An arginine on a helix of human ferredoxin-fold anticodon-binding domain-containing protein 1 (FDXACB1) stood out in this binding site, with acidic residues nearby and a β-strand alongside. The binder was a nanobody of 129 residues, numbered here sequentially along its chain and not by an antibody scheme. All structures and effects on binding were inferred by computation, and none was measured.

Target sequence: LYPPCYVHDVSFWIDQKKGFDELEFHTVARAVSQDTIISIQFLSRFQHPKTQQVSLCYRLTYQTCDKALTQQQVASMQSQFRKEIQQHLYVIPR

Starting nanobody: QVQLQESGGGLVQPGGSLRLSCAASGFTFSSYAMHWVRQAPEKGLEWVSTINKGGSITYYADSVKGRFTVSRDNAKNTLYLQMNSLKPEDAAQYYCARIIYTYTYTGSVDATTYSYQYRGQGTQVTVSS

Predicted complex (target, then binder):
């Protein structure tokens, strides 16, 4: 049997003037999680009908082969990841 | 055809320093984040450090924070790793890498270890006491 996985979604509004750099998003995710994110899945794009603001949603799956992650470790990584993308990718978490 | 060539490895005493270099060609170096990874005989590939495309954002594995510094010179297409206060556990073959994200069905991206396919031959760092 595989070690447990943890799945967390992240949604955020993008800065349409600066654009969204998906390659940097993946870079930050791997770095902040110490390479424990094994899957990053794009889930949805939503454009608010009134304001025209765009939000994106991604699903992150955390798992390692060599030691079991705890829920608390993953929550800490997810919290730090949300902070890092806000700071570096100019997104606003939802 | 992506080409990466590491250099600067060698034998050092514990507490010593080395500076690794990685020469890149075959792609627009300044458009990609770059990574250092290492492999010791008893372990698979271990992520060491990441630097964003512009060089302003750096990340480090907990085991090397405060001792290693990653940098890049986009005009020279070169990635660097300054390694200070070296320990026996730092001994490994060091690779610079550009990560490939492989899409699965439904558009998911798998961030697995095989994503380090773009890497050089590596440079050996040996720390002897």

That arginine, R30, met I99, Y101 and Y116 of the binder's CDR3, which also paired its backbone with the target strand at I38 and I40. CDR1 and CDR2 lay against the helices, and framework residues met the target loop at Q34 and D35. Each step mutated the reference, meaning the best design so far, and was judged against it.

Our calculations indicated that H to W at position 35 disfavored complex formation. The CDR1 histidine had only grazed target T27, and with tryptophan no reliable pose emerged. The double ring may have been too bulky for this spot. The starting design remained the reference.

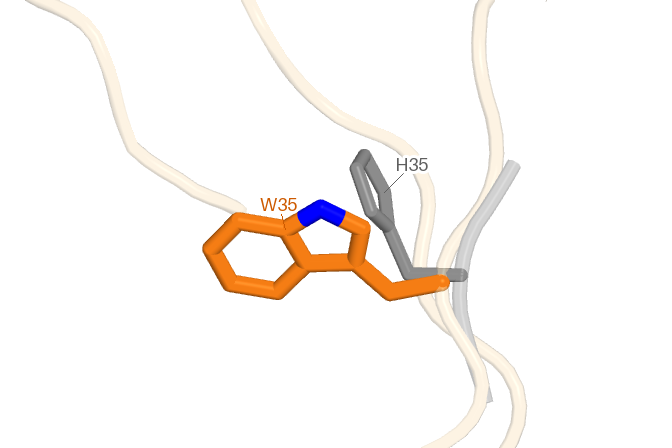
H to W at position 35, with the old side chain in gray overlaid on the new in orange; target residues, blue in these close-ups, are too distant to appear here. Dashes in these pictures mark polar contacts in a single prediction; the text follows the consensus of the predictions, so the two can differ.

Taken alone, the variant with A to Y at position 33 was predicted to bind less tightly than the reference. This CDR1 alanine had rested against target T27, whereas the tyrosine variant could not be placed with confidence. A space suited to a methyl group probably could not take a ring, and alanine stayed.

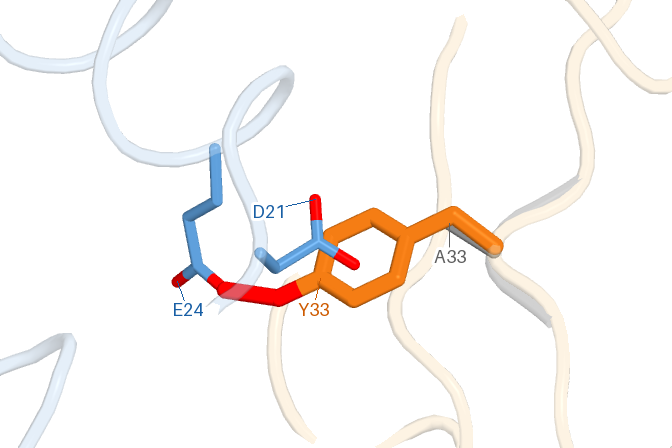
A to Y at position 33, with target D21 and E24.

The thing to know about T to H at position 50 is that it weakened the modelled interaction. The CDR2 threonine had lightly touched target T27 and A31. Histidine left the pose uncertain, perhaps by crowding the helix, and was discarded.

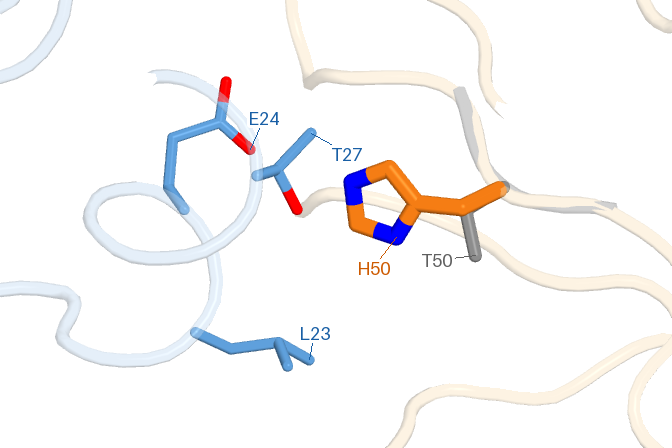
T to H at position 50, with target L23, E24 and T27.

The calculations indicated that H to Y at position 35 favored complex formation. Like histidine, tyrosine only brushed target T27, so its own contacts did not explain the gain. The differences lay in CDR3: binder S108 moved from target Q41 to F42, V109 exchanged backbone pairing with target I40 for a backbone hydrogen bond to E22, and A111 lost its pairing with target I38 while settling against I40. This variant became the reference.

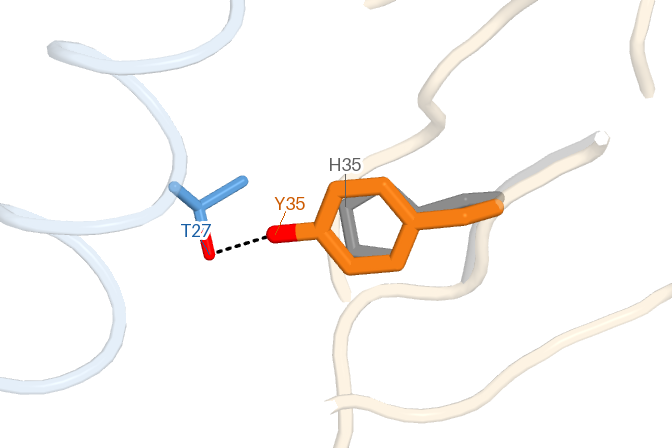
H to Y at position 35, with target T27.

On its own, Y to F at position 114 was expected to loosen binding. The CDR3 tyrosine had held no steady contact, while phenylalanine lay against target H26, R30 and I40 and made a backbone hydrogen bond to R30. However, binder Y59, S108 and V109 lost interactions with target V32, F42 and E22, respectively. Those losses may have outweighed the gains, and the mutation was dropped.

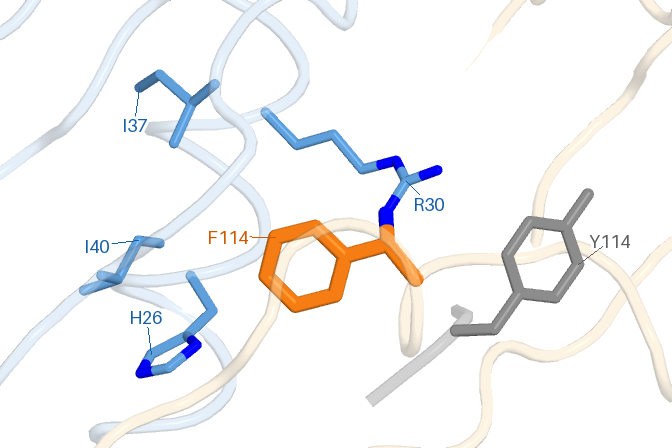
Y to F at position 114, with target H26, R30, I37 and I40.

The point about Y to K at position 114 is that it weakened the predicted interaction. Lysine added a hydrogen bond to the backbone of target D35, but the CDR3 contacts gained with Y35 disappeared. A positive charge near target R30 may also have been unwelcome. The reference was unchanged.

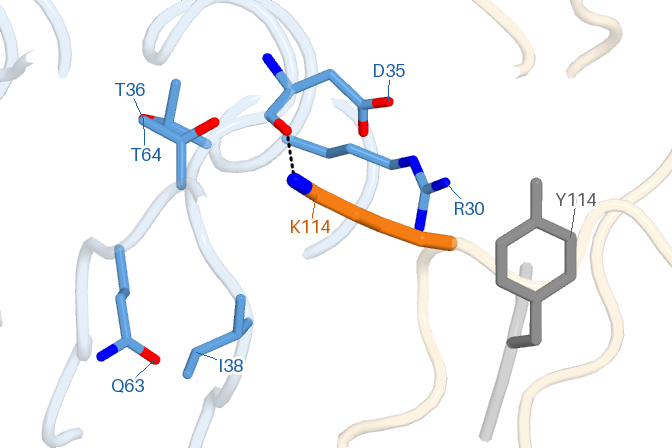
Y to K at position 114, with target residues including R30, D35 and I38.

By our calculations, V to Y at position 109 disfavored complex formation. The CDR3 valine had touched target E22 and H26. Tyrosine hydrogen-bonded to H26, lay against I40 and made backbone bonds with S39 and I40, but its binder neighbours S108 and A111 lost their packing on target F42 and I40. The larger ring possibly gained its contacts at the loop's expense, and valine was retained.

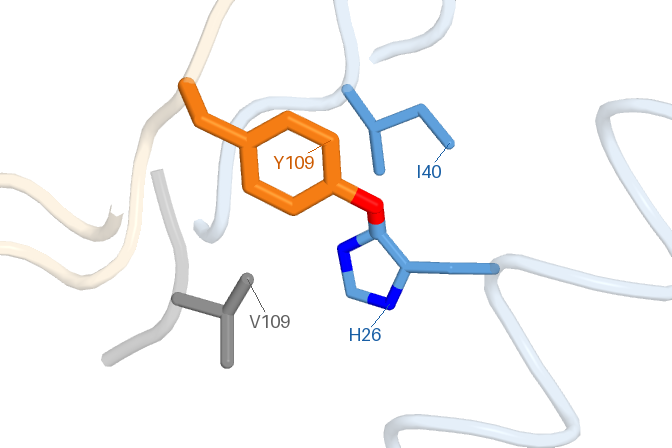
V to Y at position 109, with target H26 and I40.

Taken alone, the variant with Y to W at position 114 was predicted to bind more tightly than the reference. Where tyrosine had found no lasting partner, tryptophan packed against target R30 and I37, and binder Y116 gained a hydrogen bond to R30. An indole offers a broad face to both arginine and aliphatic side chains, which may explain why it helped where the smaller phenylalanine had not. W114 joined Y35 in the reference.

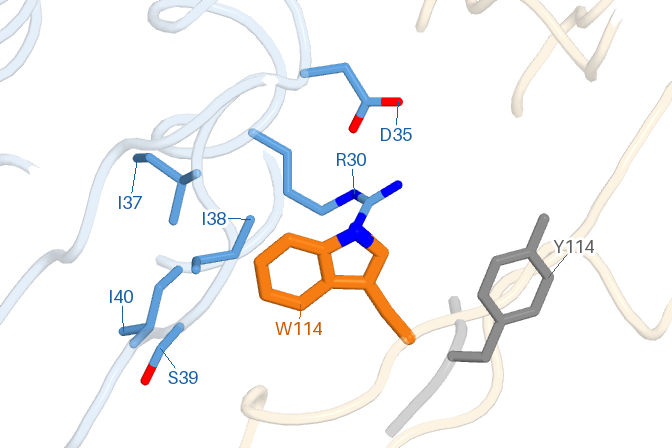
Y to W at position 114, with target R30, D35 and I37 through I40.

The thing to know about K to H at position 53 with D to K at position 110 is that together they weakened the computed interaction. In CDR3, K110 replaced an aspartate without steady contacts, forming a salt bridge with target E22 and pairing backbones with F42. In CDR2, however, the salt bridge from K53 to target D21 gave way to a histidine that scarcely reached D21 and E24. That loss may have dominated, though neither mutation was tested separately. Both were set aside.

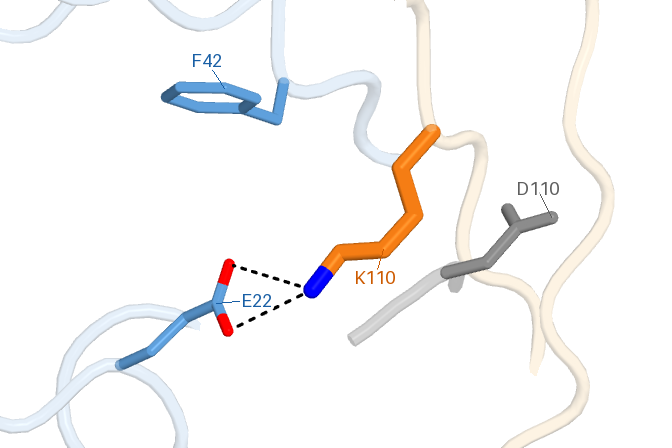
D to K at position 110, with target E22 and F42.

Our calculations indicated that A to Q at position 33 with V to N at position 109 strongly disfavored complex formation. A33 had sat against target T27, and V109 against target E22, L23 and H26, but the variant had no dependable pose. Both mutations put polar amides where small nonpolar groups had packed, so either could have been responsible. Neither was kept.

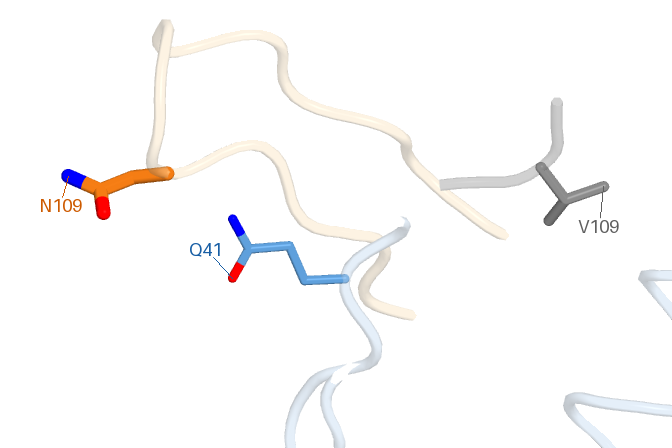
V to N at position 109, with target Q41.

Taken as a pair, D to R at position 110 and A to R at position 111 were predicted to tighten binding. Unlike the aspartate, R110 formed a salt bridge with target E22, and it both packed and paired backbones with F42. R111 exchanged alanine's contact with target I40 for packing along S39 and Q41 and a hydrogen bond to S39. Binder Y35 and Y101 also gained hydrogen bonds to target R30, although some packing elsewhere was lost. Better charge matching and a firmer hold on the strand plausibly contributed, and both arginines entered the reference.

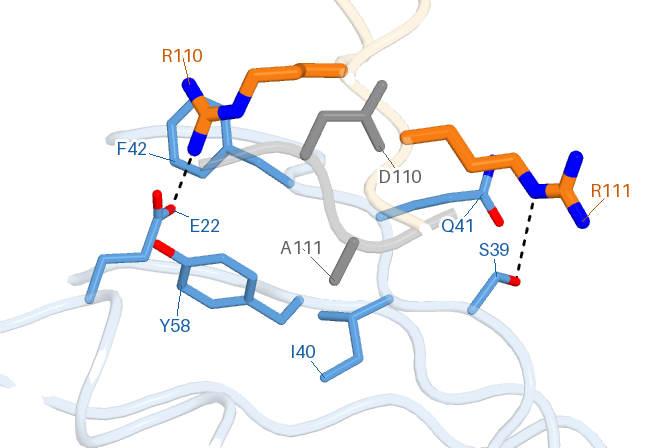
D to R at position 110 and A to R at position 111, with target E22, S39 through F42, and Y58.

The point about I to W at position 99 with T to N at position 112 is that they greatly weakened the modelled interaction. In CDR3, I99 had leaned on target R30, while T112 had touched target H26 and paired backbones with I40. No trustworthy pose remained. Tryptophan may have crowded R30, or asparagine may have disturbed the pairing. The reference stood.

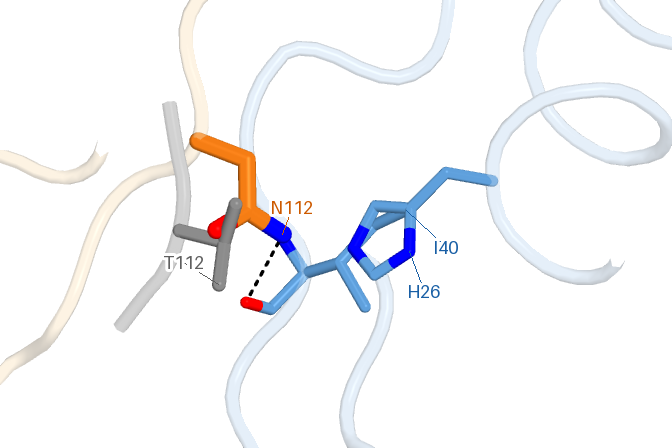
T to N at position 112, with target H26 and I40.

The calculations indicated that I to D at position 99 with T to A at position 112 favored complex formation. D99 turned a nonpolar contact with target R30 into a salt bridge. A112 gave up threonine's contact with target H26 but preserved the backbone pairing with I40, and binder A33, Y35 and Y59 gained packing on target T27, R30 and V32, respectively. Complementing the arginine's charge was a likely benefit, although the step did not isolate it. Both mutations were carried forward.

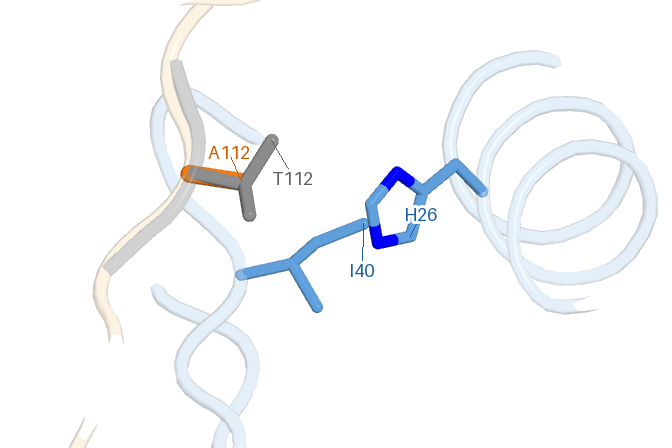
T to A at position 112, with target H26 and I40.

On its own, R to I at position 110 was expected to make binding far weaker than that of the reference. Arginine had engaged both target E22 and F42, and the isoleucine variant could not be positioned reliably. A short, branched, uncharged side chain cannot form the salt bridge, which suggested that this charge pair mattered. R110 stayed.

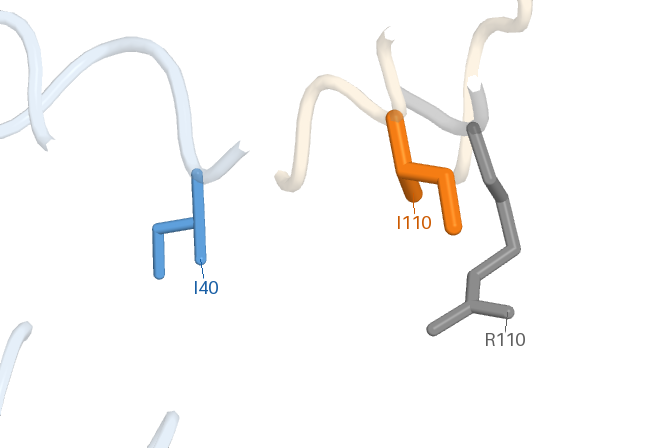
R to I at position 110, with target I40.

The best design overall carried Y35, D99, R110, R111, A112 and W114. Its predicted binding ranked far above that of the start, and its interface was modelled with confidence.

Final nanobody: QVQLQESGGGLVQPGGSLRLSCAASGFTFSSYAMYWVRQAPEKGLEWVSTINKGGSITYYADSVKGRFTVSRDNAKNTLYLQMNSLKPEDAAQYYCARDIYTYTYTGSVRRATWSYQYRGQGTQVTVSS

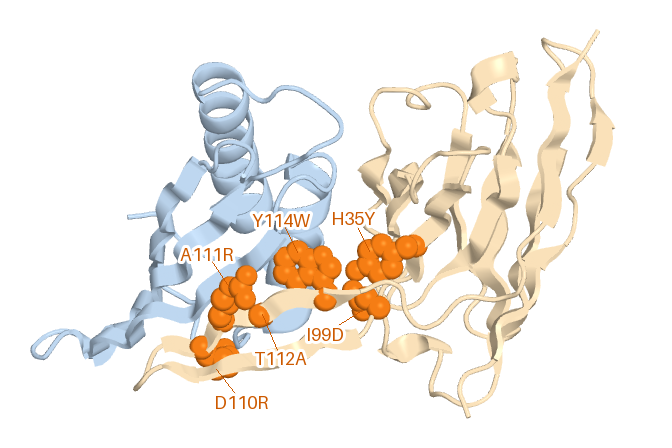
The whole final complex, with the target pale blue, the binder pale orange and the side chains that differ from the start as orange spheres.

The predictions favored a binder that surrounded target R30 with an acid and aromatic rings: aspartate at 99 for the salt bridge, tyrosines at 35 and 101 for hydrogen bonds, and tryptophan at 114 reaching from R30 to target I37 through I40. They also favored CDR3 backbone pairing with target F42 and I40 through binder positions 110 and 112, with arginine at 110 facing target E22, arginine at 111 along the strand and a small residue at 112. Elsewhere, the favored design kept K53 against target D21, and the aromatic W47 and Y59 around target A31, though those two were never varied.

The predictions argued against larger side chains at binder positions 33 and 50, tryptophan at 35, tyrosine at 109, isoleucine at 110, and phenylalanine or lysine at 114. Histidine at 53, tryptophan at 99 and asparagine at 109 or 112 were disfavored only as members of pairs. Several poorer variants gained contacts at the mutated residue, so a new contact was best judged alongside whatever the rest of the interface gave up.